# Reading the interface of a minibinder for a Roseivivax marinus protein

The starting design is a 77-residue minibinder that lays its first helix across a transcription activator (an effector-binding protein) from Roseivivax marinus.

Target sequence, possibly a single domain: MDLTLRHQPTQPYLALPVVCPWDAVAIATSVSAAFADLARRLASTGITPEGPPVAIYHRMDSGQFRASCARPVSEEDAEAAPDGLQVGVLPGGEVARMLHVGTYDRLPETHHALDTALRAEGREPGQPVWEVYLDDPARVPADRLRTEVVRPVGAAPATHTKNAT

Starting binder: MSEEEEKFLDEYEEKLDELRRLLNWLEDDLFYYQMYKVLNPKNKPEDAVFIKESYEAIEKGREFVKSQKELVKELKK

Computed backbone of the complex, before any changes:
Amino acid sequence: MDLTLRHQPTQPYLALPVVCPWDAVAIATSVSAAFADLARRLASTGITPEGPPVAIYHRMDSGQFRASCARPVSEEDAEAAPDGLQVGVLPGGEVARMLHVGTYDRLPETHHALDTALRAEGREPGQPVWEVYLDDPARVPADRLRTEVVRPVGAAPATHTKNAT
Amino acid sequence: MSEEEEKFLDEYEEKLDELRRLLNWLEDDLFYYQMYKVLNPKNKPEDAVFIKESYEAIEKGREFVKSQKELVKELKK
Repeated sequence: MDLTLRHQPTQPYLALPVVCPWDAVAIATSVSAAFADLARRLASTGITPEGPPVAIYHRMDSGQFRASCARPVSEEDAEAAPDGLQVGVLPGGEVARMLHVGTYDRLPETHHALDTALRAEGREPGQPVWEVYLDDPARVPADRLRTEVVRPVGAAPATHTKNAT
Repeated sequence: MSEEEEKFLDEYEEKLDELRRLLNWLEDDLFYYQMYKVLNPKNKPEDAVFIKESYEAIEKGREFVKSQKELVKELKK
């Protein structure tokens, strides 16, 4: 798993929220249902997503699992979004990326590895963190699923004397 | 305010920023731990209490940092 740092533009998205108990079945069921519902809504309104499904983790709630199940869209489609869909923007600028190959239940290890590698370079991981699902689990065996873990990156530590050392 | 006092407040603010970064780091690890425990079925009831109380402690730490940064702002006016 290799850390990659890249500069990217902001990315508008349309999404449905997931809020459910911290339970593996509830999470899997709710996330699958949200992505399926989003796909139906985008198709019924003539919106073609610009990229793969994305799960976005904005803020943790200790009592409930929370995520935005999203698809990237054009600025035009985001501005004209139908009622009932969340509109948001994935941040632009420098982002950290790490490719996860394998089952989704190992994704926490890749999140931790990305953050560890980023902090070892003196960089602070930013918010939100998101997962890009590059493969369809209905069509690709679980041990070959590609998922990209992405986070914004804080500025590199300044080398000059700040705050009048 | 004296130059010495301003320097002290700048240094204190930097320590508050360091604490904020440590709280973010702790929350990230707690999220990965929570997700890992959910996805690997040997959950225990005490894990849920530990996770909940840990999130509560992090949030209290954040409230402390926020209040102290606001105080520094007022003292620098």

On helix 1, the binder's F31, Q34, M35 and V38 gather around target W22, while M35, Y36 and L39 cover target P108. Binder Y32 lies against the target helix bearing H111, H112 and D115, and binder D28 forms salt bridges with target R119 and R151. The binder's R20, R21 and N24 reach target E124, and its Y55, on helix 2, meets target S62.

All structures here are predicted, and every binding outcome is computed from them rather than measured. Each mutant is built on and compared with the working design, the best binder so far.

## Along helix 1

Problem: What does E14D, a shorter acid early in helix 1, do?

Solution: Predicted binding is essentially unchanged, so the edit is dropped. E14 has no steady partner, whereas D14 touches target T159 and hydrogen-bonds to the backbone of H160. These lie near the target's chain end, where flexibility may make contacts worth little.

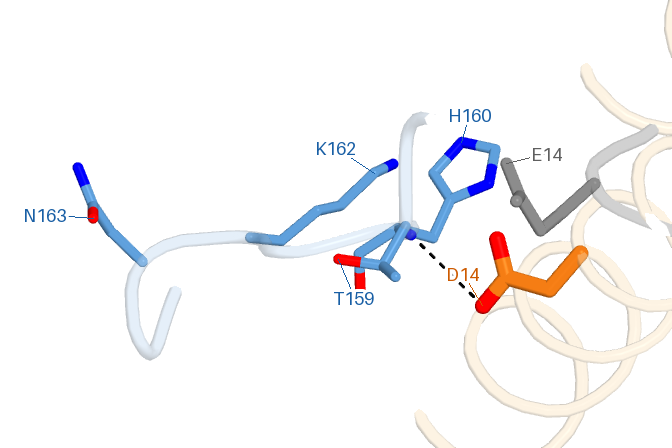
E14D near target T159 and H160, with the old side chain gray, the new one orange and target residues blue. These views use one predicted model apiece and draw its polar contacts as dashes; the discussion ignores those that don't recur across predictions.

Problem: How does M35Q+V38L+R62S fare?

Solution: It is predicted to weaken binding sharply, and the binder cannot be placed reliably. M35 originally rests on target W22, F65 and P108, and V38 on target W22, D23 and A24; binder R62, on helix 2, has no steady partner. Polar glutamine or bulkier leucine may fit this largely nonpolar patch poorly.

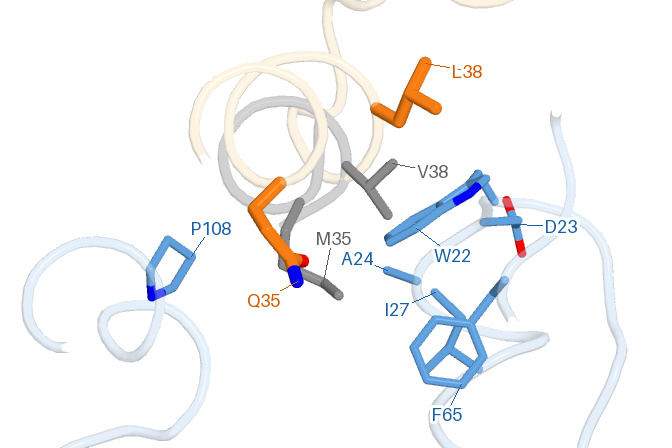
V38L and M35Q with target W22, A24, F65 and P108.

Problem: What follows from Y32L+N40D+Y55F, spread over both helices and the intervening loop?

Solution: Binding is predicted to weaken, and the pose becomes uncertain. Leucine cannot make Y32's hydrogen bonds to target D115 and R151, D40 could bring an acid near target D105, and F55 lacks a hydroxyl. Their separate effects are unknown.

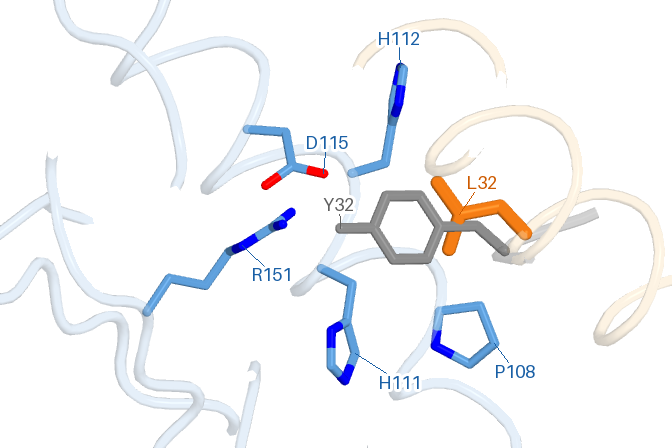
Y32L with target H111, H112, D115 and R151.

Problem: And R20Y+Q34K+M35K, all on helix 1?

Solution: This mutant is predicted to weaken binding, with no dependable pose. It removes the arginine that pairs with target E124 and puts lysines where Q34 and M35 meet target W22. Burying a charge at position 35 is one plausible cost.

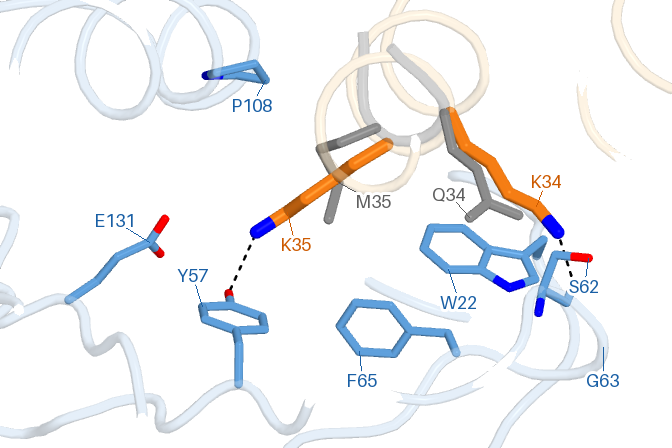
M35K and Q34K with target W22, F65 and P108.

## Helix 2 and the end of helix 1

Problem: Does Y55M, trading a ring for a flexible chain, matter?

Solution: Modelled binding stays about level. Y55's contact with target S62 disappears and methionine finds no steady replacement, suggesting that this contact contributes little.

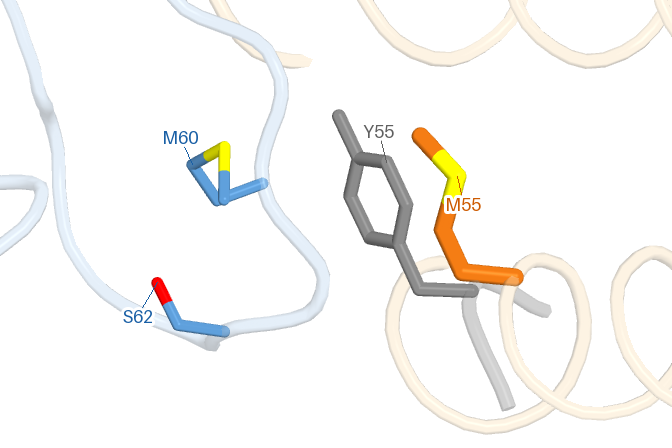
Y55M with target M60 and S62.

Problem: What about M35E+L39Q+Y55Q?

Solution: A large loss of binding is predicted, so the starting sequence remains the working design. No trustworthy pose emerges. M35 and L39 normally cover target P108, and making both polar probably spoils that packing, though Y55Q may contribute.

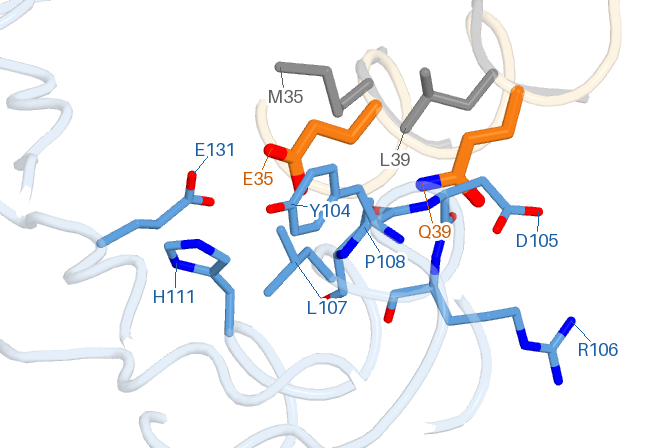
L39Q and M35E laid onto the earlier design's pose, near target D105 and P108.

## The H111 helix and the W22 patch

Problem: What happens with Y32D, a small acid in the middle of the binding face?

Solution: It is predicted to strengthen binding, and this mutant becomes the working design. D32 still lies against target H111 and H112, but exchanges tyrosine's hydrogen bonds to target D115 and R151 for one to the H112 backbone. That bond may help, yet D32 also sits near the like charge of D115, so the contacts explain the gain only partly.

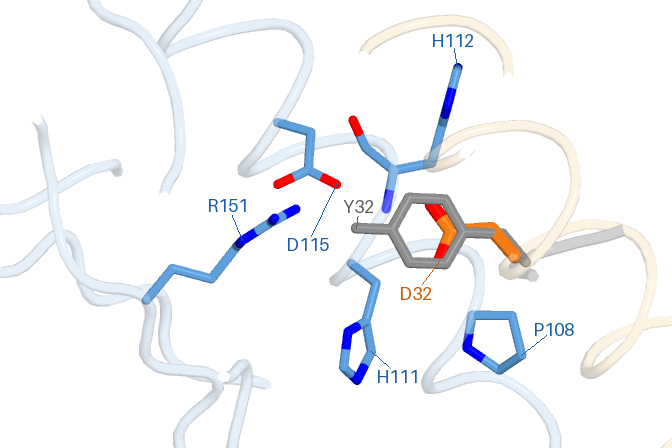
Y32D with target H111, H112, D115 and R151.

Problem: What does a positive charge from Q34R do?

Solution: Predicted binding hardly moves, and Q34 stays. Arginine leans on target W22 just as glutamine does, gaining no new partner.

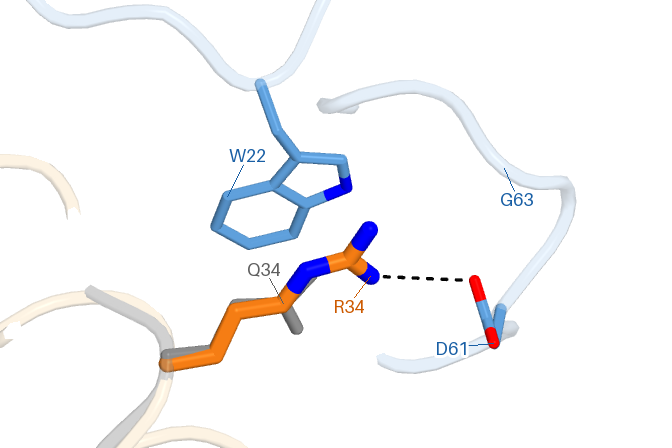
Q34R with target W22, D61 and G63.

Problem: How does the design respond to M35E+L39N?

Solution: The pair is predicted to weaken binding greatly, and the binder settles differently. M35 had contacted target W22, Y57, F65 and P108; E35 instead hydrogen-bonds to target H58 and the R59 backbone. Position 39 leaves target D105 and P108 for Q86. The original pose apparently depends on nonpolar packing at one or both positions.

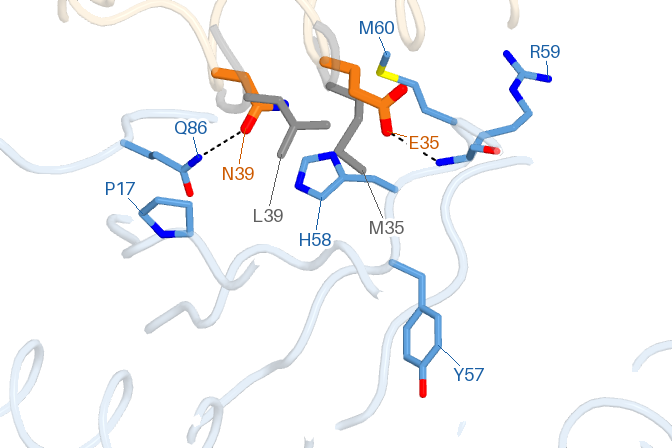
M35E and L39N near target H58, R59 and Q86, with the old binder laid onto the new pose.

Problem: What if D28Y+D32H replaces two acids with rings?

Solution: Weaker binding is predicted. Y28 hydrogen-bonds to target Q127 and the P125 backbone, and H32 to target D115, but D28's salt bridges to target R59, R119 and R151 are gone. Losing the acid among those arginines may outweigh the new bonds, although neither edit is tested alone.

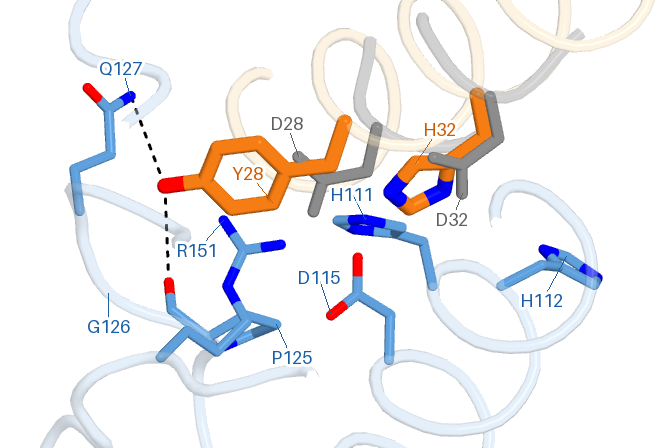
D28Y and D32H with target D115, P125, Q127 and R151.

Problem: Where does W25H+F31Q+D32W lead?

Solution: Together these edits are predicted to strengthen binding, and all enter the working design. W32 lies against target H111 and V129 and hydrogen-bonds to D115, replacing a like-charge pairing. H25 keeps W25's contact with target R119 and adds hydrogen bonds to R119 and E124. Q31 gives up F31's packing against target W22, Y57 and R59 and only grazes M60. Binder E27 and D29 gain salt bridges to target R59 and R119, respectively. Better polar pairing may explain the gain, but no single edit can claim it.

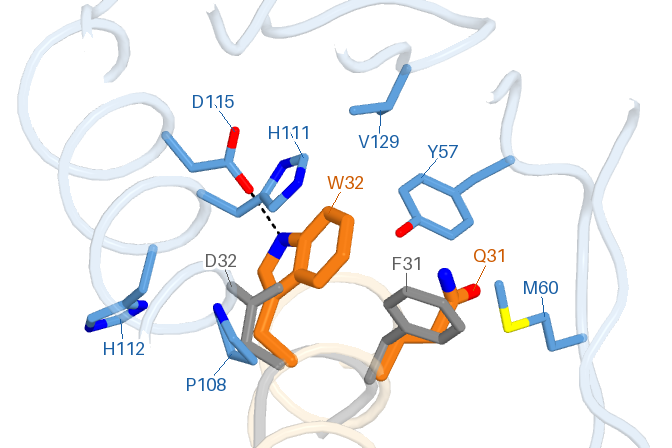
D32W and F31Q with target M60, H111, D115 and V129.

## The E124 and S62 loops and the surface between

Problem: What comes of E14N+R21K+Q34K?

Solution: Computed binding is much the same, and nothing is kept. N14 loses the contact E14 now makes with target H160, while K21 meets target E124 more fully than R21. K34 reproduces glutamine's contacts with target W22 and the S62 backbone.

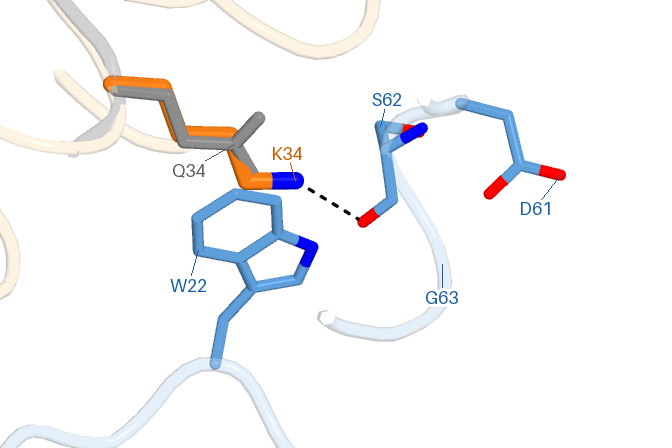
Q34K with target W22 and S62.

Problem: What is the effect of H25F+L39M+I51M?

Solution: This mutant is predicted to weaken binding severely. M39 retains leucine's contacts with target D105 and P108, and position 51, on helix 2, still only brushes target S62. F25, however, loses histidine's hydrogen bonds to target R119 and E124, and binder D28 loses its bridge to R119. That points toward H25F without proving it.

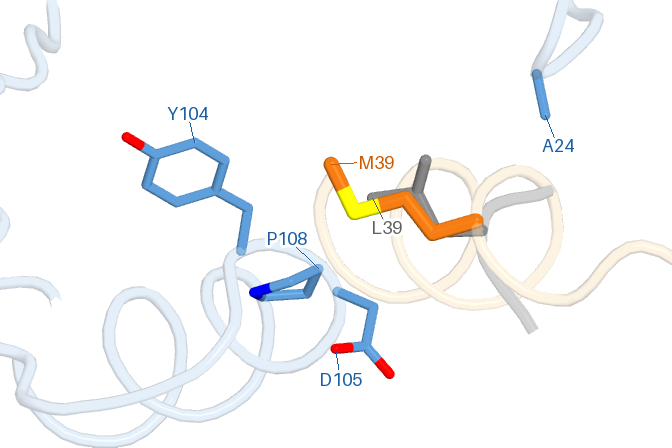
L39M with target A24, D105 and P108.

Problem: How do the larger side chains of Q34R+M35W fare?

Solution: They leave predicted binding about where it was and are not adopted. R34 extends glutamine's backbone hydrogen bonding from target S62 to D61 and G63. W35 meets the same target residues as methionine, W22, Y57, F65 and P108, suggesting room for a large hydrophobic group.

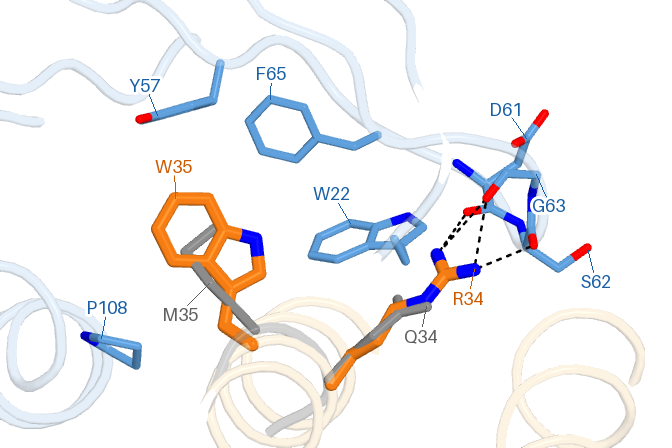
M35W and Q34R with target W22, Y57, S62, F65 and P108.

Problem: And E6D+M35Y+Y55E?

Solution: The combination is predicted to weaken binding. Position 6 has no steady partner either way. Y35 gains a hydrogen bond to target Y57 but loses F65. E55 hydrogen-bonds to target S62 but sits near the acidic D61, and binder H25 and E27 lose their bonds to target E124 and R59. Charge repulsion or these losses could be responsible.

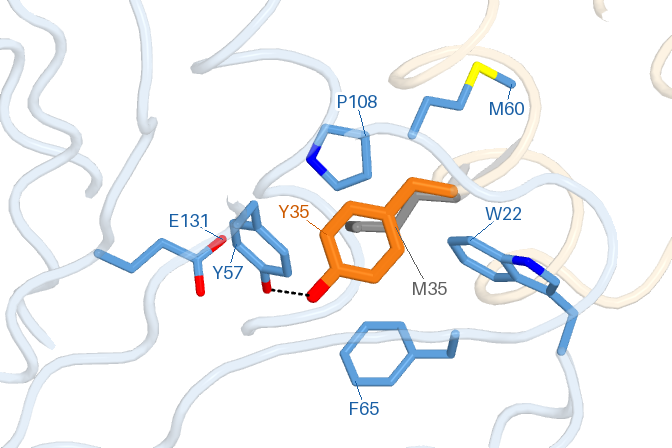
M35Y with target W22, Y57, F65 and P108.

Problem: What does E11D+Q34R do?

Solution: It is predicted to strengthen binding, and both edits are kept. Position 11 has no steady target contact before or after. R34 stays on target W22 and hydrogen-bonds to the backbone of D61, S62 and G63, where glutamine reaches only S62. Arginine's donors suit exposed backbone carbonyls, but Q34R brings no gain alone in an earlier background or alongside M35W, so the contacts do not settle the cause.

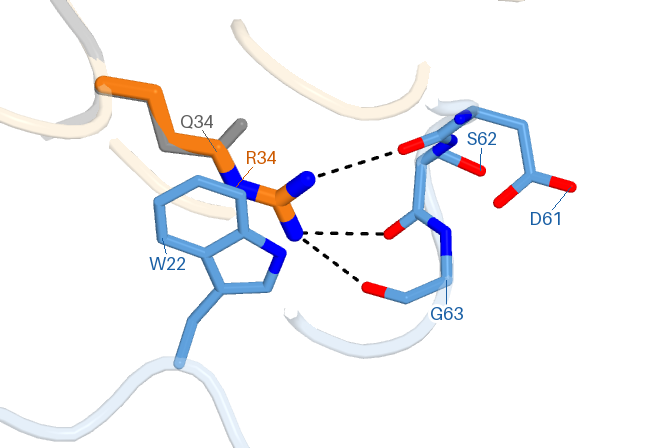
Q34R with target W22, D61, S62 and G63.

## The whole interface

The best design carries E11D+W25H+F31Q+Y32W+Q34R relative to the start. It is predicted to bind far more strongly, with a confidently modelled interface.

Final binder: MSEEEEKFLDDYEEKLDELRRLLNHLEDDLQWYRMYKVLNPKNKPEDAVFIKESYEAIEKGREFVKSQKELVKELKK

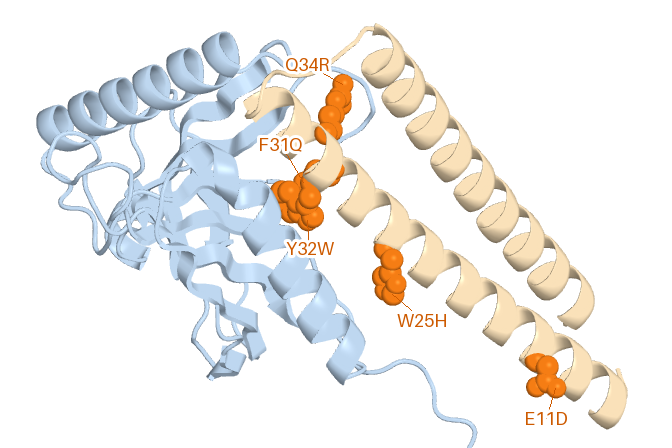
The final complex, with the target pale blue, the binder pale orange and side chains that differ from the start as orange spheres.

What does this target want? The predictions favor a helix with hydrophobic side chains at binder positions 35, 38 and 39, covering target W22 and P108. Methionine suits position 35, and tryptophan appears tolerated. Nearby, they favor binder W32, which combines packing with a hydrogen bond to target D115, in company with Q31 and with H25 bonding to target E124. Acids at binder positions 27, 28 and 29 complement target R59, R119 and R151, and arginine at 34 can engage the backbone around target S62, though its benefit depends on context.

The predictions argue against glutamine or a charge at binder position 35, polar replacements at 39, losing the acid at 28 and phenylalanine at 25. Each warning comes from combined edits, and the one at position 35 recurs most often.